# Nanobody mutations at the interface with PSF1

The target is DNA replication complex GINS protein PSF1, isoform X1.

Target sequence: MFCEKAMELVRELHRAPEGQLPAFNEDGLRQVLEEMKALYEQNQSDVNEAKSAGRGDLIPTVKFRHCALLRNRRCTIAYLYDRLLRIRALRWEYGSVLPNSLRFHMSAEETEWFNHYKKSLATYMRSLGGDEGLDITQDVKPPKSLYIEHHLP

Starting nanobody, numbered sequentially along the chain: QVQLVESGGGVVQPGRSLRLSCAASGFTLNSLNLGWYRQAPGKQRELVARILRKSDDTNYADSVKGRFTISRDNSKNTMYLQMNSLKPEDTAVYYCAAHNLNLLSGFNFHWGQGTQVTVSS

The predicted pose of the binder on its target:
């Protein structure tokens, strides 16, 4: 069945309580990407056959696989984006130094993003507070009201 | 062509050491994030150790911390996993991986074929 692994990535993340970060499922993501590649290649082959051999009966199958490709992509983006949202919240909960167990759950790319995020946040806070700075992360949660568009990445 | 080839696996007694190598061709190791993964029979593949491309920071699974050391030699375009004080629970196929996950340019995973490590008396 198409899209089962992609849906399981999203379900795995959603089963974890808010504020927790499951280990990044690198092998699961690999399997989703391999399914998408296979779907794309099968569709390319069937489109060519429909054109060259007059096999218009293949078009409904091509459309079905295209829908599966779109669902796989949406699930993958949702998985990655929801994880980034959880990781952003960790900066506010734990400060700039995360516990080793949480860092190990993050992918290398997520770790690179977090390091960039915390650096940008520190630069912004320094610009607000002059010599002493302003540490807006001293609250337990991020501010609910957004302050001017340049505040967020 | 991008390729990763592991070597150095084998059968060893508990308490002994092995050194795994991962030779890269078709790309330079310092351009990607690097890791060692392992898969025991009937289990999912798990991250063992990694090096971040920008900072050279290393991370280890709790089960191997203090016993395993990941390193790289850019002049040989090779990554290593030094495994000391091996235990039977370290028995697995070990994979090296290099990747860059970028939503705008795509997702690239490069995996080696794996090398078997068996720790038994």
């Amino acid at each position: 069945m198409f899209c089962e692994k992609a849906m399981e990535l999203v379900r795995e993340l959603h089963r974890a309580p808010e504020g927790q970060l499951p280990a990044f499922n690198e092998d699961g993501l690999r399997q989703v990407l391999e399914e998408m590649k296979a779907l794309y290649e099968q569709n390319q082959s069937d489109v060519n056959e429909a054109k060259s051999a007059g096999r218009g009966d293949l078009i409904p199958t091509v459309k079905f696989r295209h829908c599966a490709l779109l669902r796989n992509r949406r699930c993958t983006i949702a998985y990655l984006y929801d994880r980034l949202l959880r990781i952003r919240a960790l900066r506010w909960e734990y400060g700039s130094v995360l516990p080793n167990s949480l860092r190990f759950h993050m992918s290398a790319e997520e770790t690179e993003w977090f390091n960039h995020y915390k650096k940008s946040l520190a630069t912004y806070m320094r610009s607000l507070g002059g010599d002493e700075g302003l540490d807006i992360t001293q609250d337990v949660k991020p501010p609910k009201s957004l302050y001017i568009e340049h505040h967020l990445p | 062509q991008v390729q990763l080839v592991e070597s150095g696996g084998g059968v060893v007694q508990p308490g002994r050491s092995l050194r795994l190598s991962c030779a890269a061709s078709g790309f330079t190791l310092n351009s990607l994030n690097l890791g060692w993964y392992r898969q025991a029979p009937g289990k999912q593949r798990e991250l063992v150790a990694r090096i971040l491309r920008k900072s050279d920071d290393t991370n280890y699974a709790d089960s191997v911390k203090g016993r395993f050391t990941i390193s790289r030699d850019n002049s040989k375009n090779t990554m290593y996993l030094q495994m000391n004080s091996l235990k039977p629970e370290d028995t697995a196929v070990y994979y090296c991986a290099a990747h860059n996950l970028n939503l705008l340019s795509g997702f690239n995973f490069h995996w080696g074929q794996g090398t078997q490590v068996t720790v038994s008396s």

All structures and binding effects described here come from computation, and none has been measured.

## F107->Y

The nanobody's F107, in CDR3, starts out against target L33, T76 and L80. With tyrosine here, predicted binding is weaker, so the starting design stays. The variant cannot be placed reliably on the target. One possibility is that these mostly nonpolar neighbours offer the added hydroxyl too little to make up for losing water.

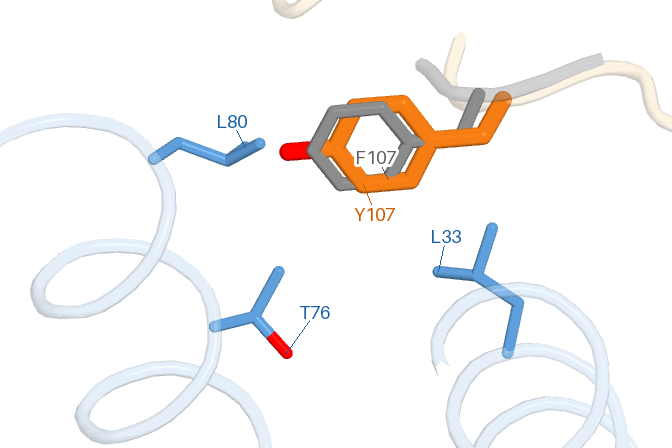
F107->Y beside target L33, T76 and L80, with the old side chain in gray, the new one in orange and target residues in blue. The close-ups each come from a single predicted structure, whose polar contacts are dashed; some don't hold up in repeat predictions, and the text doesn't count them.

## N33->Y and L101->Y

N33 in CDR1 touches target A108 and hydrogen-bonds to E109 and E112. L101 in CDR3 lies against target F24, L29 and E109, and its backbone bonds to E109. Changing both to tyrosine has a negative predicted effect, and neither mutation is kept. No dependable binding position emerges. Crowding by the larger rings is plausible, though either could be responsible.

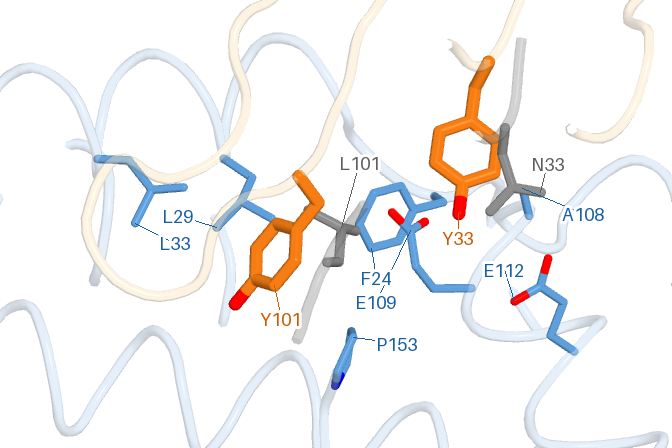
N33->Y and L101->Y among target residues including F24, L29, A108, E109 and E112.

## N33->H and F109->Y

Histidine replaces the nanobody's N33, the hydrogen-bond partner of target E109 and E112. In CDR3, tyrosine replaces F109, which touches target E26, L29 and L33. This variant comes out ahead in the prediction and becomes the best design so far.

H33 rests on target A108 and E112 without the old hydrogen bonds. Y109 touches and hydrogen-bonds to target E26, a role that framework Y37 gives up. In CDR2, L52 reaches target E112, while D57 gains a salt bridge to target R103 and a hydrogen bond to N115. Framework R45 also no longer sits near the like-charged target R30. This wider rearrangement may explain the gain, which this variant cannot assign to either mutation alone.

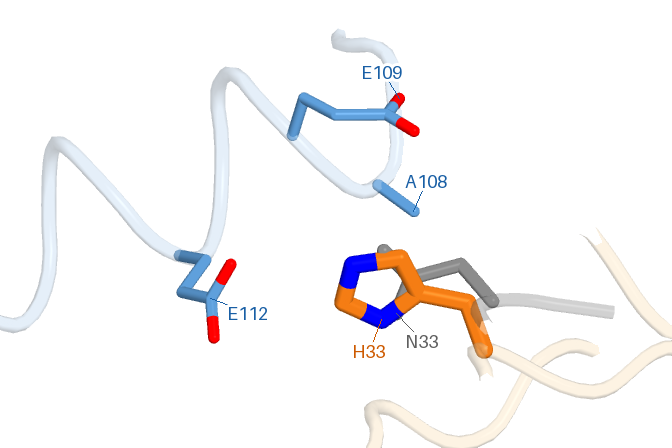
N33->H with target A108, E109 and E112.

## T28->I

T28 in CDR1 has no lasting contact with the target. Isoleucine leaves predicted binding about the same and is not carried forward. It makes no consistent contact either, which probably explains the tolerance. Elsewhere, the nanobody's F107 trades target F24 for L33, its R50 loses a bond to the target R103 backbone, and its K65 leaves target N100, with no evident net effect.

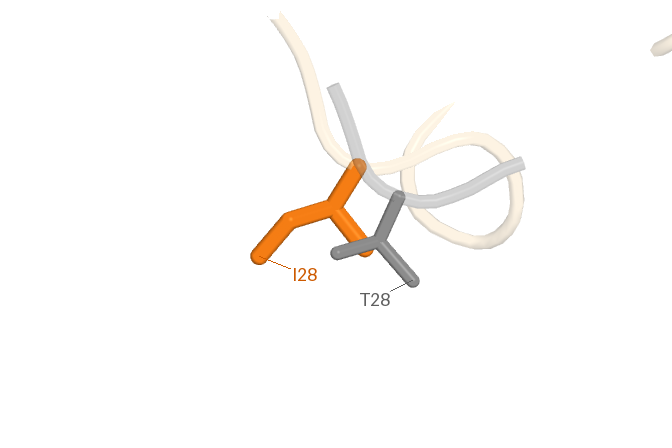
T28->I, with no target residue close enough to draw.

## L52->F and F107->Y

In the best design so far, the nanobody's L52 sits against target A108, T111 and E112, and its F107 now lies on target F24, E26 and L29. With phenylalanine at 52 and tyrosine at 107, the variant is expected to be a much weaker binder and is dropped. Its placement is too uncertain to give contacts. A rigid ring at 52 may not fit against the target helix as leucine does, but that mutation is not tested alone.

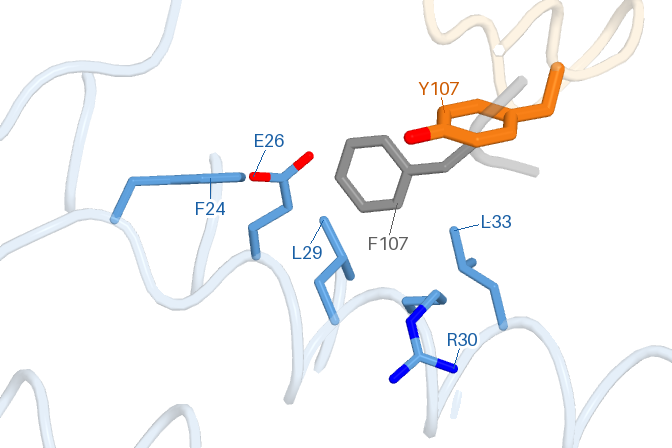
F107->Y laid onto the earlier design's pose, near target F24, E26, L29, R30 and L33.

## R50->K and R53->K

Two CDR2 arginines become lysines. R50 hydrogen-bonds to the backbone of target R103 and M106 and touches A108, while R53 forms a salt bridge with target E112. Predicted binding is far weaker, and both arginines stay. The variant yields no trustworthy complex. Since lysine preserves the charge, the loss suggests that arginine's reach or its flat array of hydrogen-bond donors matters at one or both positions.

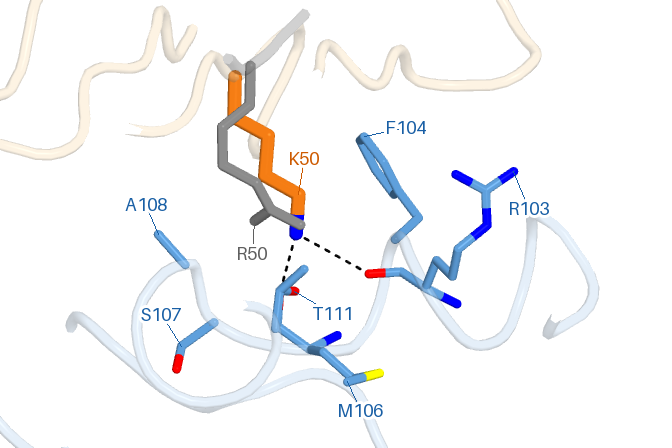
R50->K with target R103, F104, M106, S107, A108 and T111.

## H99->W

H99 in CDR3 only grazes target A108 and E109. Tryptophan here is predicted to be helpful and joins the best design so far. W99 itself merely brushes target A108, so its direct contacts do not explain the gain. The nanobody's L103 now meets target L33, suggesting that the larger ring may influence how CDR3 sits.

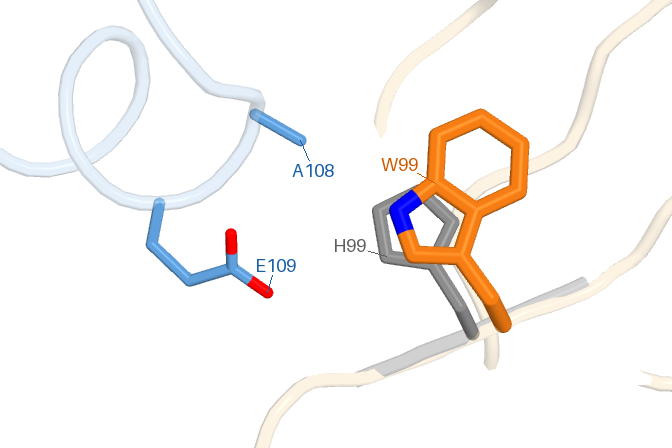
H99->W next to target A108 and E109.

## H33->L

The nanobody's H33, which rests on target A108 and E112, becomes leucine. The variant falls far behind in the prediction, so histidine remains. There is no reliable modelled complex to inspect. A flat, polar ring probably suits this spot beside the target's glutamates better than a branched hydrocarbon, which would shield them from water with no polar interaction in return.

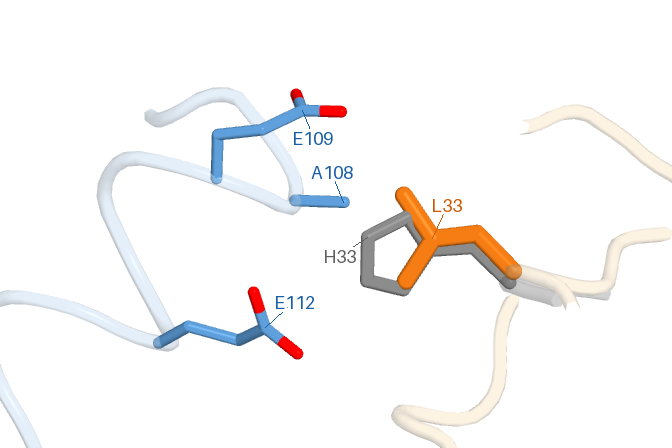
H33->L laid onto the earlier design's pose, with target A108, E109 and E112.

## D57->I and Y109->N

The nanobody's D57 pairs with the charge of target R103 and hydrogen-bonds to N115, while its Y109 touches and bonds to target E26. Isoleucine at 57 with asparagine at 109 is predicted to be very harmful, and the pair is discarded.

I57 only skims target T111 and N115, and N109 has no persistent contact. The nanobody's T58 and N59 also lose their bonds to target R103, and its K65 comes near that like charge. L52 in CDR2 leaves target E112. New contacts from nanobody H33 to target E109 and from nanobody L101 to target L29 apparently cannot compensate. The likely cost is the loss of polar anchors on separate parts of the site, in unknown shares.

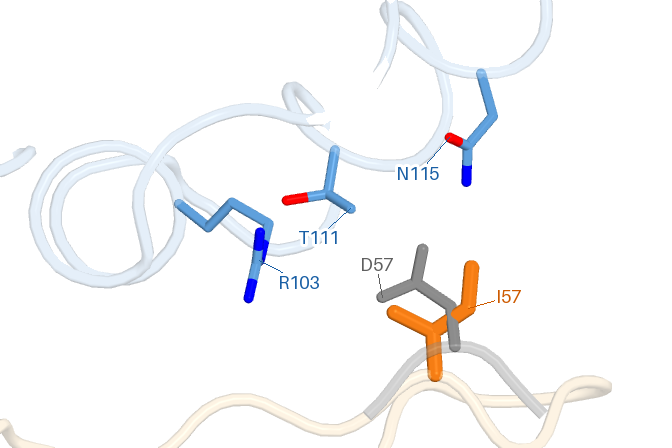
D57->I with target R103, T111 and N115.

## N59->Y and G106->I

N59 in CDR2 hydrogen-bonds to the backbone of target R103 and lies against R103 and F104. G106 in CDR3 makes only glancing contact with target L33. Enlarging them to tyrosine and isoleucine has a strongly negative predicted effect, and neither is retained. The nanobody finds no convincing position. Tyrosine may disrupt the close backbone bond, or isoleucine may prevent a loop shape that glycine allows.

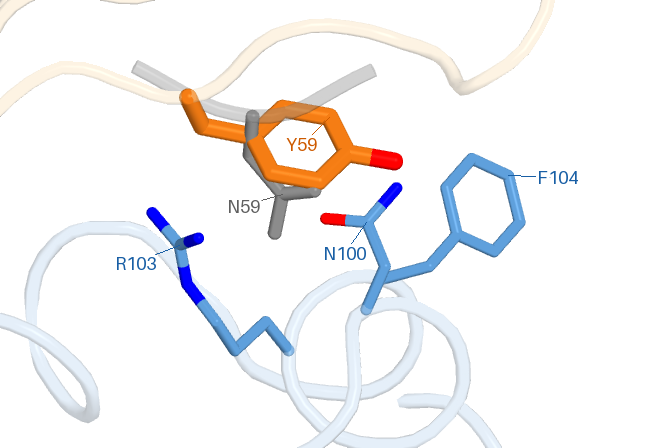
N59->Y near target N100, R103 and F104.

## N59->S and W99->L

Serine shortens the nanobody's N59, which engages target R103 and F104. Leucine replaces its W99, at the edge of contact with target A108. Predicted binding is much weaker, leaving the best design so far unchanged. New contacts cannot be read with confidence. Serine may fall short of the target backbone, and leucine may give CDR3 less support, but these effects cannot be separated.

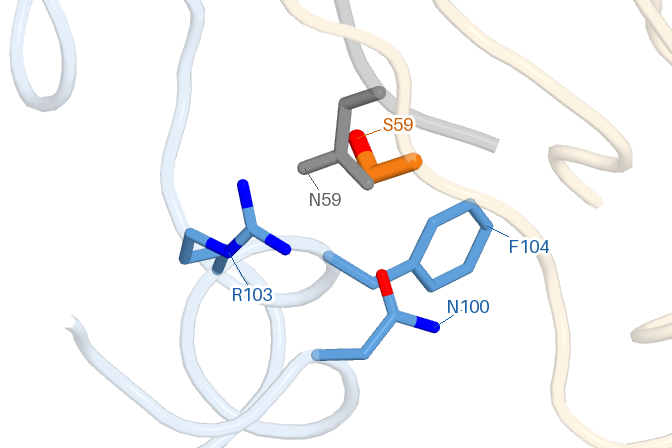
N59->S near target N100, R103 and F104.

## R50->I and F107->N

At this stage the nanobody's R50 hydrogen-bonds to target T111 and the backbone of R103 and M106. Its F107 contacts target F24, E26, L29 and R30. Substituting isoleucine and asparagine puts the variant far behind in the prediction, and it is set aside. No credible binding arrangement results. Isoleucine's side chain cannot donate hydrogen bonds and asparagine lacks the ring's broad surface, so either could account for the loss.

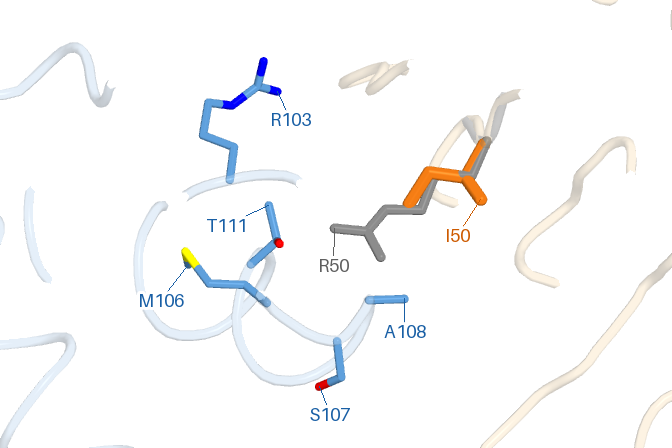
R50->I laid onto the earlier design's pose, with target R103, M106, S107, A108 and T111.

## Y109->F

This mutation restores the nanobody's original phenylalanine, removing only the hydroxyl from a tyrosine that touches and hydrogen-bonds to target E26. The variant is expected to be a far weaker binder, so Y109 stays. Its position on the target becomes uncertain, suggesting that the bond to E26 anchors the current interface. The starting design does adopt a modelled pose with F109, so this dependence probably belongs to the rearranged interface.

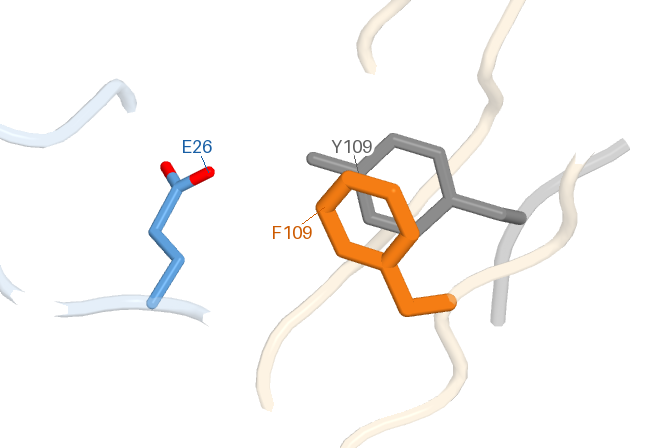
Y109->F beside target E26.

## F107->Y alongside H33, W99 and Y109

The nanobody's F107, now against target F24, E26, L29 and R30, again becomes tyrosine. Predicted binding is stronger, and this variant becomes the best design so far.

Y107 keeps contact with target E26, L29 and R30 but leaves F24. Hydrogen bonds from nanobody R50 to the target R103 backbone and from the nanobody L101 backbone to target E109 disappear. No new bond appears, so the contacts do not readily explain the gain. The charged E26 and R30 may accommodate a hydroxyl better than the ring's original neighbours, target L33, T76 and L80, among which the same mutation is predicted to be harmful.

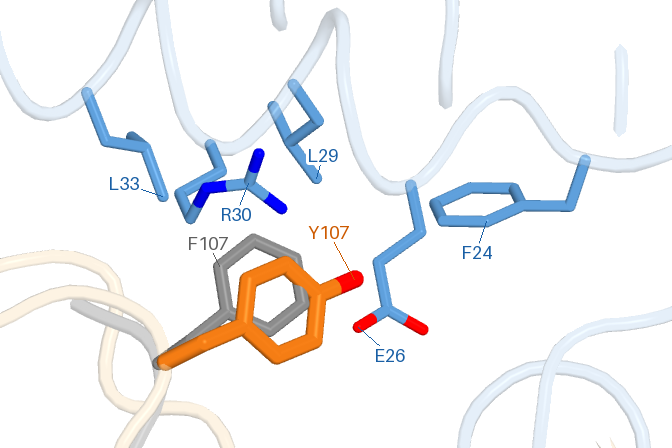
F107->Y with target F24, E26, L29, R30 and L33.

## Y107->L

Leucine replaces the nanobody's Y107, whose ring spans target E26, L29 and R30. The predicted effect is strongly negative, and tyrosine is kept. L107 reaches only target E26. The bonds from nanobody R50 and L101 return, and L101 meets target L29, while R50 leaves target A108. A broad aromatic surface at 107 seems to matter more than those recovered bonds.

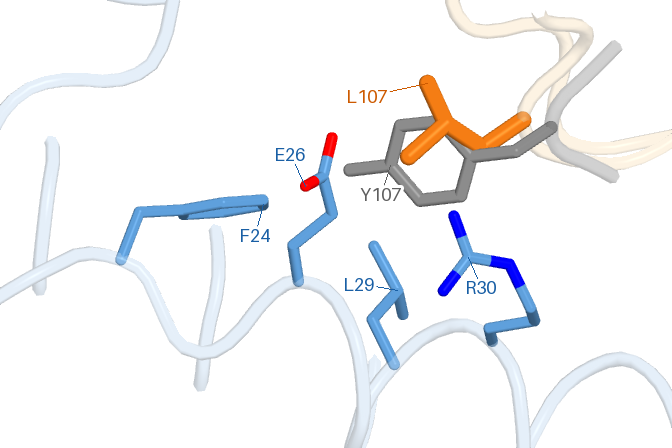
Y107->L with target F24, E26, L29 and R30.

## The final design and what PSF1 wants from a binder

The overall best design carries N33->H, H99->W, F107->Y and F109->Y. It comes out far ahead of the start in the prediction, with moderate confidence in its modelled interface.

Final sequence: QVQLVESGGGVVQPGRSLRLSCAASGFTLNSLHLGWYRQAPGKQRELVARILRKSDDTNYADSVKGRFTISRDNSKNTMYLQMNSLKPEDTAVYYCAAWNLNLLSGYNYHWGQGTQVTVSS

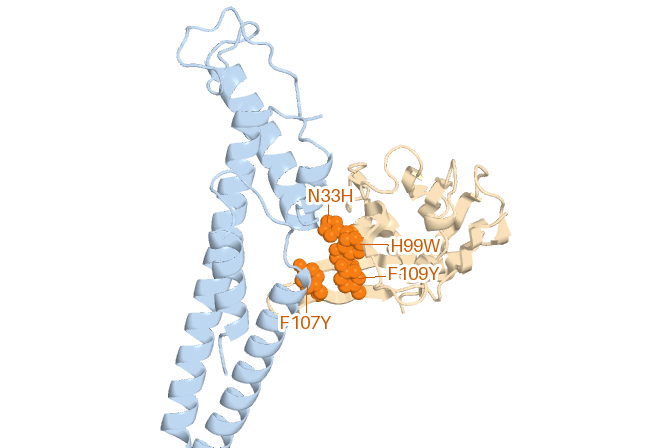
The whole final complex, with the target in pale blue, the nanobody in pale orange and side chains that differ from the start as orange spheres.

Along target residues 100 to 115, the predictions favor precisely placed polar groups on the nanobody: arginine at 50 for the target M106 backbone, arginine at 53 for E112, aspartate at 57 for R103 and N115, and asparagine at 59 for the R103 backbone. Leucine at 52 covers target A108, T111 and E112. These preferences rest on contacts and paired mutations, whereas histidine over leucine at 33 is tested directly. Framework L47 and A61, never varied, supply nonpolar contact with target F104.

On the target helix bearing E26, L29 and R30, the predictions favor CDR3 tyrosines, with a broad ring at 107 and a hydroxyl for E26 at 109. They also favor tryptophan at 99, perhaps for an indirect reason.

The predictions argue against leucine at nanobody positions 33 or 107, against removing the hydroxyl at 109 and, less certainly, against resizing the CDR2 contact residues or stripping their polar groups. They also favor judging each mutation in its current surroundings, since the predicted effect of tyrosine at 107 reverses after other parts of the nanobody change.